The starting design was an 83-residue helical minibinder set against a TlpA family protein disulfide reductase from Oxalobacteraceae.

Target sequence: MFRPLLAALLCACALQVQAAPFTLTDTAGATHALADYRGKWVVVNVWASWCAPCLAEMPELEALSRGHADLVVLGLAADGLDARRVDQFAQRLGVSYPVIAGDDQALRQFRLRAFPTTVVYNPQGEQALVKEGRVTRAEIEGLIAAAQAARPGLALNAH

Starting binder sequence: SSLLARIAKHIIDLSPQLFEKNKDNPLVKAMREVAEKGLDNKTAGELLLKAADAVKDSDSVLIRLLAARVPQMIKDVAEAEAQ

Structure prediction before any mutation:
Amino acid sequence: MFRPLLAALLCACALQVQAAPFTLTDTAGATHALADYRGKWVVVNVWASWCAPCLAEMPELEALSRGHADLVVLGLAADGLDARRVDQFAQRLGVSYPVIAGDDQALRQFRLRAFPTTVVYNPQGEQALVKEGRVTRAEIEGLIAAAQAARPGLALNAH
Amino acid sequence: SSLLARIAKHIIDLSPQLFEKNKDNPLVKAMREVAEKGLDNKTAGELLLKAADAVKDSDSVLIRLLAARVPQMIKDVAEAEAQ
């Protein structure tokens, strides 16, 4: 009767795997790692200065960012512009959330196929949405509301 | 010059570092040719679609995303010219 420990080892292998982390540096030189935002929703919006549908959704994302203290928007530019030009373009659009001049190293942290793309992470750092195409404030708020209904309070499954 | 040629020039002017860094890339070359020669929409569209397909598996995310926009650019131009 010398096998009581094998079951404990197998249980340890069932640990949850979090979404792959990202680390981005914005146009002001500040670093944004996914792990820095535990407890908050994180919206990564992939855009380009010449992408009309990308520009059309950015006022929605600005409003979302201003309306929710528990939500962070990060604007990842994928047009090959330097940080100065990305920042100037974002300012012209009235965008106040951090923007990143994405190079291939930054962009490879995401599985991108199209413009625009929006990736949403929940407060646990799990990927909750990948939207290819235009996104709205209401779509993201609906996602948050549905997630809160599914996990009221601390939705631990300790049992 | 055609609308598609003007759009190609606009994208090049907004992304000069991407186009210089990738000057030997087939899609970059095609976009420069379309913009510089002012090719008509049909000739430009055929050239850009061929070049976009040739680079769809590029190691550069920026090039893949640019290539992915080509079909919609052509569709948008065709719709605009029909009005």
């Amino acid at each position: 009767m010398f096998r009581p420990l094998l079951a404990a080892l197998l249980c340890a292998c069932a640990l949850q795997v979090q979404a792959a982390p990202f680390t981005l540096t914005d146009t002001a030189g500040a670093t944004h790692a996914l792990a820095d935002y535990r407890g908050k929703w994180v919206v990564v919006n992939v855009w380009a200065s010449w992408c009309a549908p990308c520009l059309a959704e950015m006022p929605e994302l600005e409003a979302l960012s201003r309306g929710h203290a528990d939500l962070v928007v990060l604007g990842l530019a994928a047009d090959g512009l330097d940080a100065r030009r990305v920042d100037q373009f974002a300012q012209r659009l009235g965008v106040s959330y951090p923007v990143i001049a994405g190079d291939d190293q930054a962009l490879r942290q995401f599985r991108l196929r199209a413009f625009p793309t929006t990736v949403v992470y929940n407060p646990q750092g799990e990927q909750a949405l990948v939207k290819e195409g235009r996104v709205t404030r209401a779509e993201i708020e609906g996602l948050i509301a549905a997630a809160q209904a599914a996990r009221p309070g601390l939705a631990l499954n300790a049992h | 010059s055609s609308l598609l040629a003007r759009i190609a020039k606009h994208i090049i002017d907004l992304s000069p570092q991407l186009f210089e860094k990738n000057k030997d890339n087939p899609l970059v070359k095609a976009m420069r040719e379309v913009a510089e020669k002012g090719l008509d929409n049909k000739t430009a569209g055929e050239l850009l679609l061929k070049a976009a397909d040739a680079v769809k598996d590029s190691d550069s995310v920026l090039i893949r995303l640019l290539a992915a926009r080509v079909p919609q650019m052509i569709k948008d131009v065709a719709e605009a010219e029909a009005q």

The binder lay across a site made mostly of loops. Its I11 and L14 in helix 1, and L66 and R69 in helix 5, gathered around the target's W50. Also in helix 5, V61 rested on the target's L107, R108 and L112, L62 on A78, D79 and L107, and L65 on the loop from L112 to F115. Hydrogen bonds joined binder S15 to target W50 and D79, binder Q17 to target D82, and the binder's D59–L62 segment to target D104 and R108.

All structures and outcomes here were computed, so every statement about binding is a prediction and not a measurement. Each trial was built on and compared with the reference, the best design up to that point.

Trial 1 combined S60D, in the loop before helix 5, with L65M, and predicted affinity fell sharply. No reliable pose emerged. The serine had hydrogen-bonded to the target's D104, which an aspartate would be expected to repel, but replacing the leucine beside the target's L112–F115 loop may also have contributed.

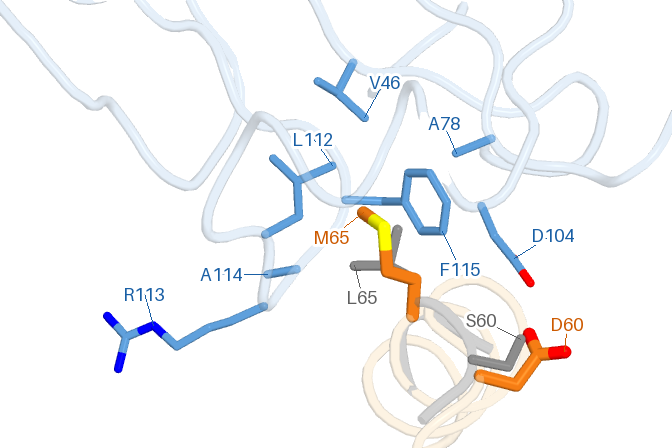
S60D and L65M near target D104 and L112–F115, with old side chains in gray, new ones in orange and target residues in blue. These views use one predicted model apiece and draw its polar contacts as dashes; only those that persist from model to model count as bonds in the text.

In trial 2, L18P in helix 2 and R64M in helix 5 were computed to be unfavorable. The proline packed on the target's G80, which the leucine had only grazed, while the methionine gave up the arginine's faint contact with target L112. Binder S15 and S60 lost their hydrogen bonds to target W50 and D104, perhaps because proline strained the nearby backbone.

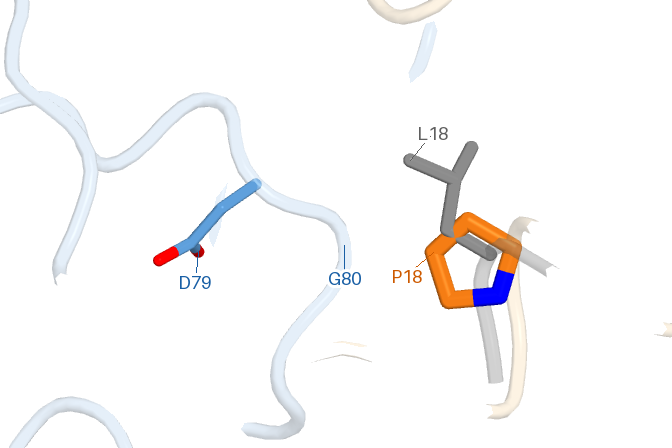
L18P beside target D79 and G80.

Trial 3 paired L18M with L65Y and scored far below the reference. The complex could not be modelled with confidence. Tyrosine may have been too bulky for the leucine's place against target L112–F115, although its effect could not be separated from that of the methionine.

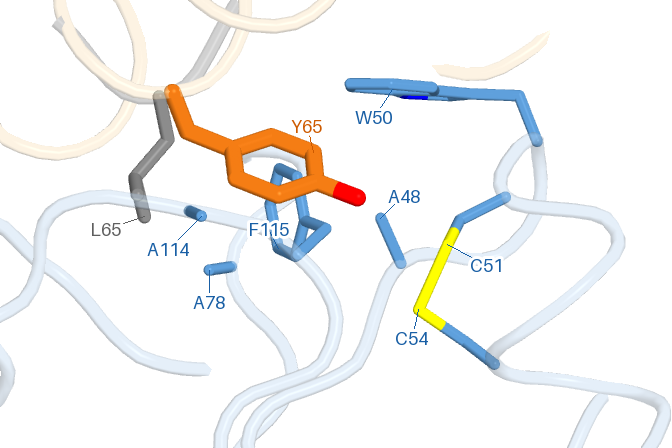
L65Y laid onto the earlier design's pose, among target residues including W50, A78, A114 and F115.

With L14F and L65V in trial 4, predicted affinity stayed about the same, and the reference was kept. The binder shifted: residue 14 left the target's W50 for L81 and R85, while the smaller residue 65 kept target F115 and met W50, A78 and D79. Binder I11 and S15 lost their contacts with W50, but new ones, including a hydrogen bond from binder R64 to the target's L112 backbone, apparently compensated.

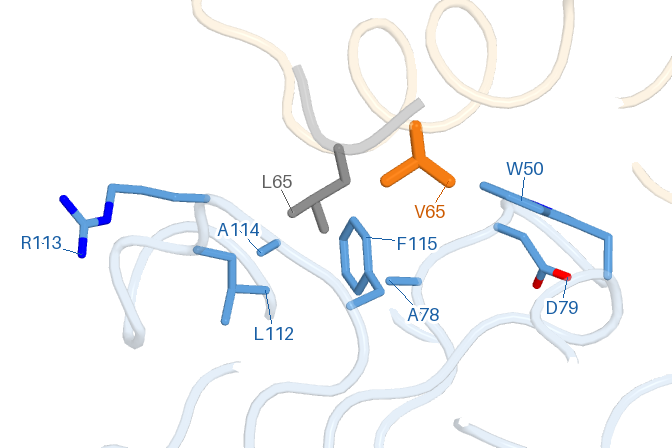
L65V with target W50, A78, D79 and L112–F115.

Trial 5 introduced I11A and L62V, and the modelled interaction got weaker. The alanine still touched the target's W50. Valine kept target A78 and D79 but lost L107 and the backbone hydrogen bond to D104, and binder S60 also let go of D104. The shorter side chain may have seated the start of helix 5 less well.

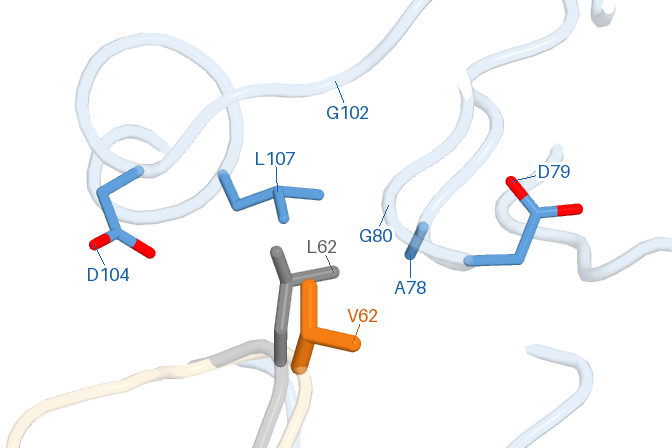
L62V near target A78, D79, D104 and L107.

The substitutions of trial 6, I11E and S60H, were predicted to weaken binding greatly. No dependable pose was found. Glutamate put a charge where isoleucine had lain against the target's W50, and histidine put a ring where a small hydroxyl had bonded to target D104. Either could have been disruptive.

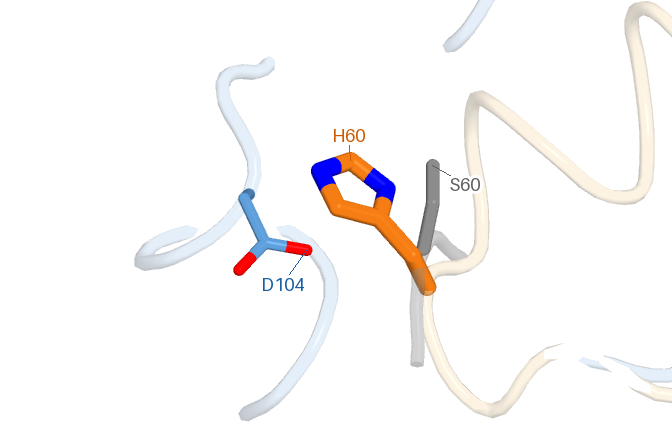
S60H next to target D104.

Trial 7 made I11L and Q17S, and predicted affinity fell. Neither new residue held a stable contact. Serine was probably too short to reproduce the glutamine's hydrogen bonds from helix 2 to the side chain and backbone of target D82. Binder residues 11, 14 and 15 all lost their contacts with target W50 as well.

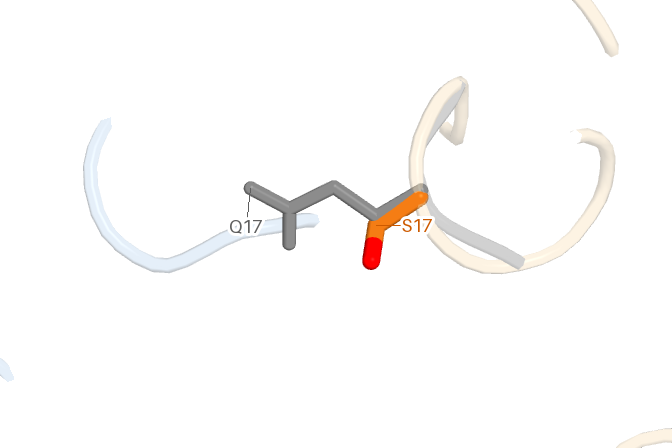
Q17S, with the old binder laid onto the new pose and no target residue close enough to be drawn.

In trial 8, L65A and R69W together scored below the reference. Tryptophan extended the arginine's contact with target W50 to C51, P53 and F115, but alanine kept only F115 from the loop that leucine had covered. The hydrogen bonds from binder S15 to target W50 and from binder S60 to target D104 also disappeared. These losses may have outweighed the broader packing at position 69.

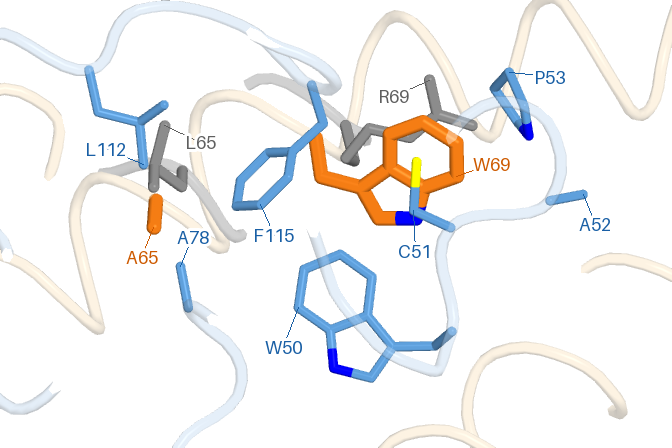
L65A and R69W among target residues including W50, C51, P53, L112 and F115.

Trial 9 brought L14R and the adjoining loop substitution S15D, which were computed to be strongly unfavorable. The binder had no trustworthy placement. Arginine replaced a nonpolar partner of the target's W50, while aspartate could not donate hydrogen bonds as serine can and would have brought negative charge near target D79.

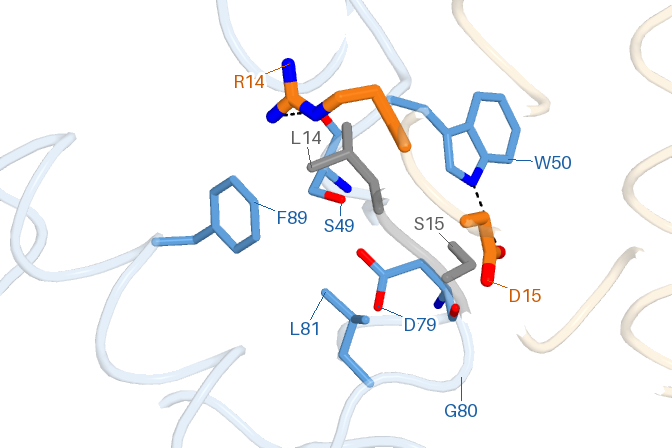
L14R and S15D near target S49, W50, D79 and L81.

The modelled interaction weakened in trial 10, with L14I and L18V. Isoleucine still packed on the target's W50, and valine made firmer contact with target G80, but binder S15 lost its hydrogen bond to W50. Side chains that branch close to the backbone suit helices less well than leucine, and these may have disturbed the loop between them.

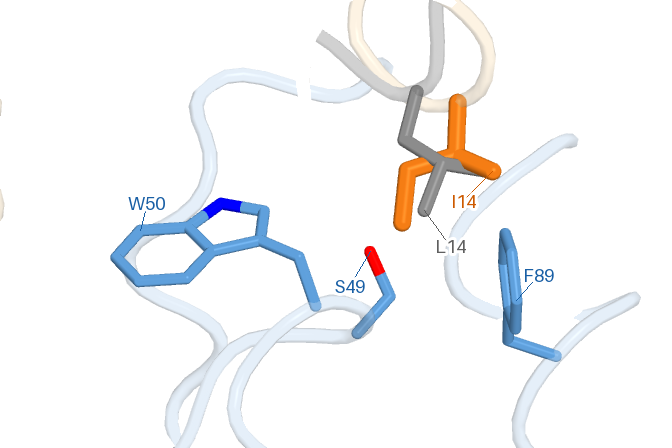
L14I with target S49, W50 and F89.

Trial 11 tested I11V with S60H, and predicted affinity dropped steeply. Again there was no credible pose. Valine is a mild change for a residue touching the target's W50, so the histidine shared with trial 6 was the likelier cause, perhaps by crowding target D104. It was never tested alone.

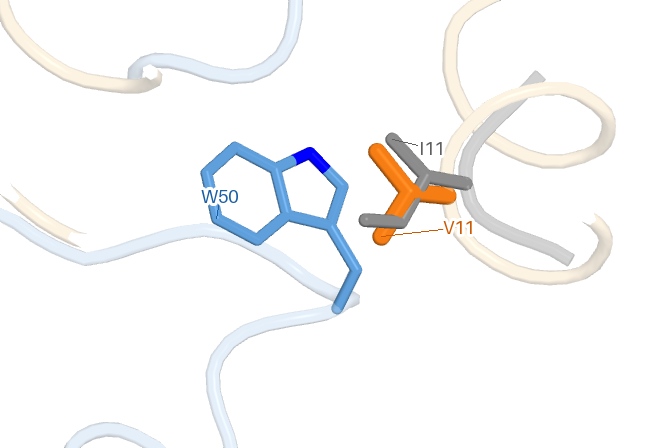
I11V beside target W50.

L18Y and V61F, in trial 12, were predicted to weaken binding severely. The pose was too uncertain to assign contacts. Valine had fitted against the target's L107, R108 and L112 while its backbone bonded to D104, and a phenyl ring may not have had room there. The tyrosine also added bulk near target D79 and G80.

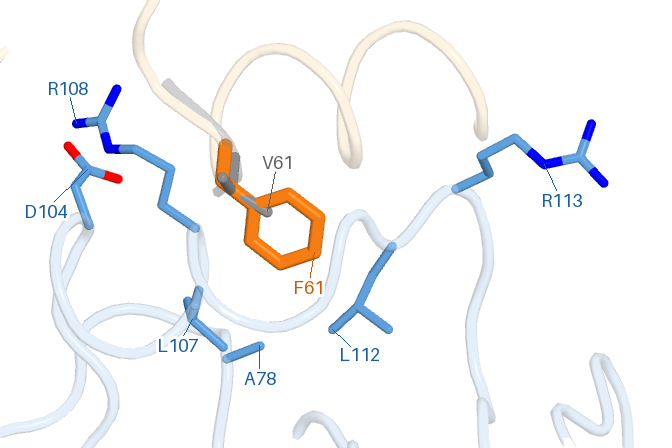
V61F among target residues including D104, L107, R108 and L112.

Trial 13 placed I7Q and A8V in helix 1, and predicted affinity rose. Neither position held a steady contact with the target before or after, so the contacts did not explain the gain. An effect on the binder's own fold was possible. Both substitutions were carried into the new reference.

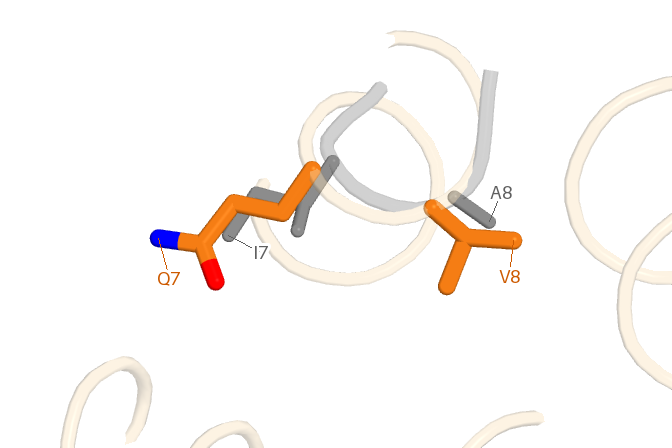
I7Q and A8V, with no target residue close enough to be drawn.

In trial 14, I63V and R69F in helix 5 were computed to be favorable. Residue 63 stayed clear of the target. Phenylalanine kept the arginine's contact with target W50 and added C51 and F115, suggesting that a flat, nonpolar ring suited this aromatic patch, as tryptophan's reach in trial 8 had also suggested. The credit could not be divided, and both substitutions entered the reference.

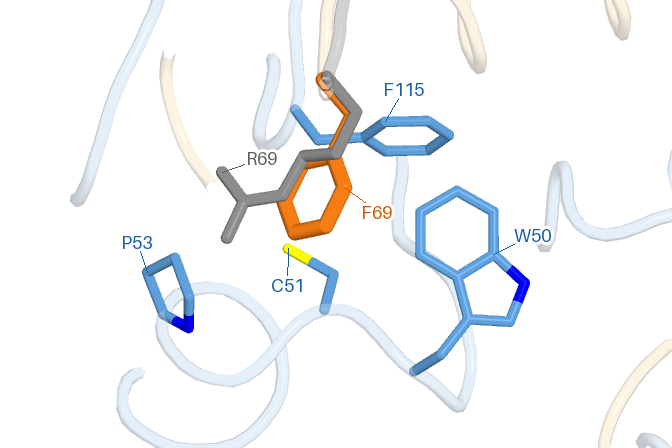
R69F with target W50, C51, P53 and F115.

Trial 15 combined L3Q in helix 1 with P71K in helix 5, and the modelled interaction got stronger. Neither position engaged the target in either design. Removing a proline restores a backbone hydrogen-bond donor and might have steadied the helix that carried much of the interface, though the contacts offered no explanation. This variant became the reference.

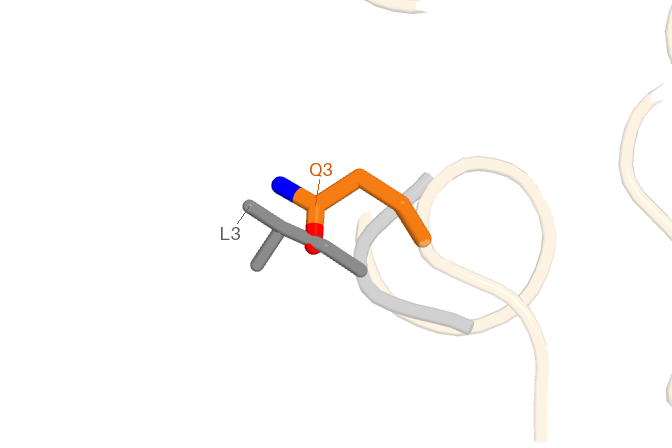
L3Q, with no target residue near enough to be drawn.

With L65M and F69V, trial 16 scored far below that reference. Methionine lost the leucine's contact with target R113, and valine lost the ring's contact with target C51. Binder L66 also came away from target W50, and binder L62 from target G80. Packing along helix 5 seemed to have loosened as a whole.

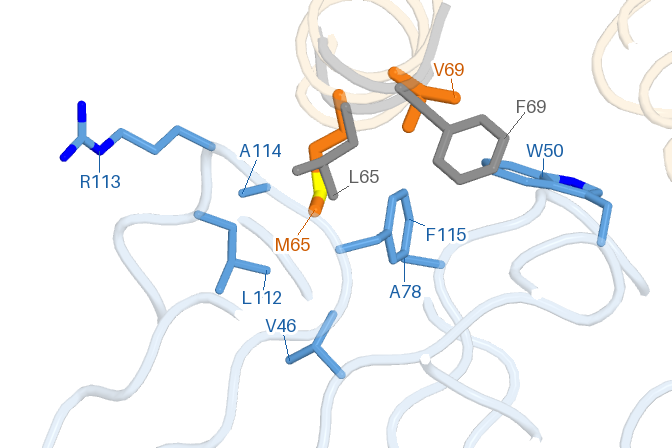
L65M and F69V near target W50 and L112–F115.

Trial 17 put L66E and A68D into helix 5, and predicted affinity fell. Glutamate only brushed the target's W50, on which leucine had packed, and F115. Aspartate gained contact with target A114, but binder Q17 lost a hydrogen bond to target D82. A carboxylate was probably a poor partner for the aromatic surface facing position 66.

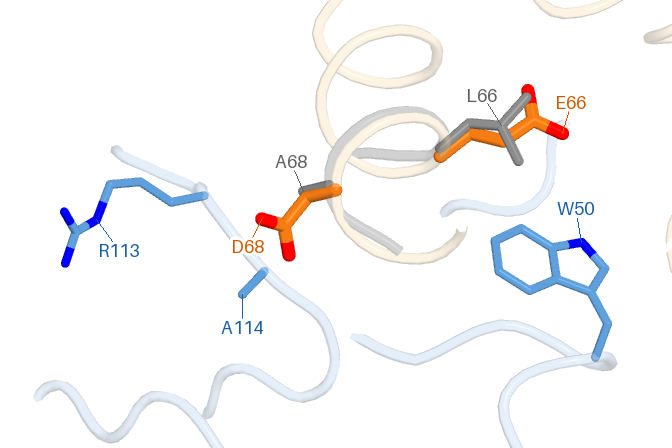
L66E and A68D with target W50, R113 and A114.

In trial 18, I11M and L62M scored level with the reference, which was retained. M11 still packed on the target's W50. M62 traded target D79 for D103 while keeping A78, G80, L107 and the backbone hydrogen bond to D104. Methionine apparently had the reach that valine had lacked at position 62.

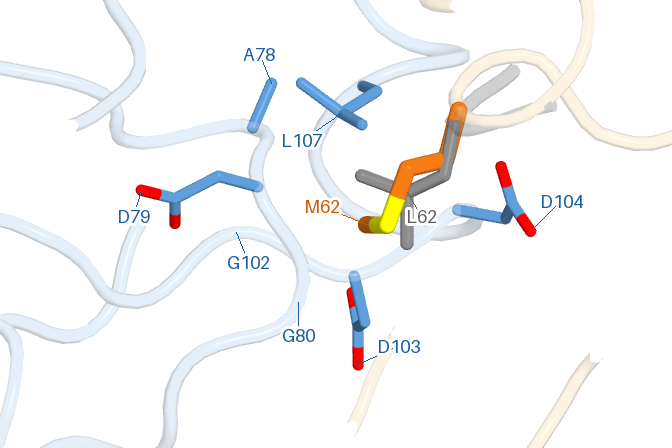
L62M among target residues including A78, G80, D103, D104 and L107.

The best design overall was therefore that of trial 15, carrying L3Q, I7Q, A8V, I63V, R69F and P71K. It scored far above the starting design, and its interface was predicted with confidence.

Final binder sequence: SSQLARQVKHIIDLSPQLFEKNKDNPLVKAMREVAEKGLDNKTAGELLLKAADAVKDSDSVLVRLLAAFVKQMIKDVAEAEAQ

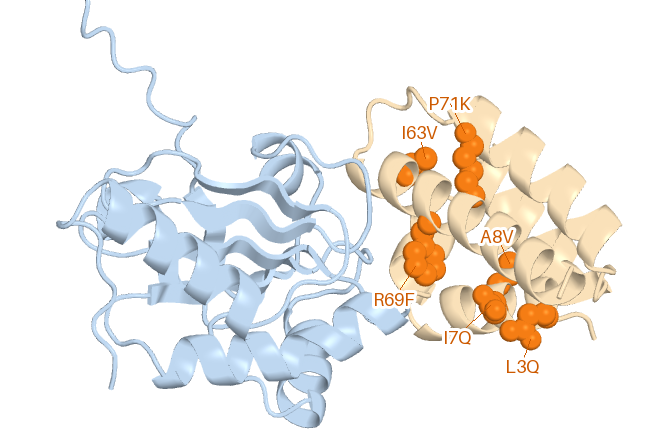
The whole final complex, with the target in pale blue, the binder in pale orange and the side chains that differ from the start as orange spheres.

For this target, the predictions favored nonpolar cover for its W50, supplied by binder I11, L14, L66 and F69, with the phenylalanine also reaching target C51 and F115. They favored a compact valine at binder position 61 against target L107 and R108, leucine or methionine at 62 across target A78, G80 and L107, and leucine at 65 along target L112–F115. Valine at 65 was tolerated alongside L14F in a shifted pose. The preferred polar partners were uncharged: binder S15 for target W50 and D79, Q17 for D82, and S60, helped by the backbone of residues 61 and 62, for D104.

The predictions disfavored designs with charges at binder positions 11, 14 or 66 facing the target's W50, acids at 15 or 60 near its aspartates, rings at 60, 61 or 65, or a shortened side chain at 17 or 62. Since substitutions came in pairs, each of these preferences is an inference. Of the retained substitutions, only R69F touched the target, so the predictions also favored attention to the helices behind the interface while preserving its existing nonpolar core and hydrogen bonds.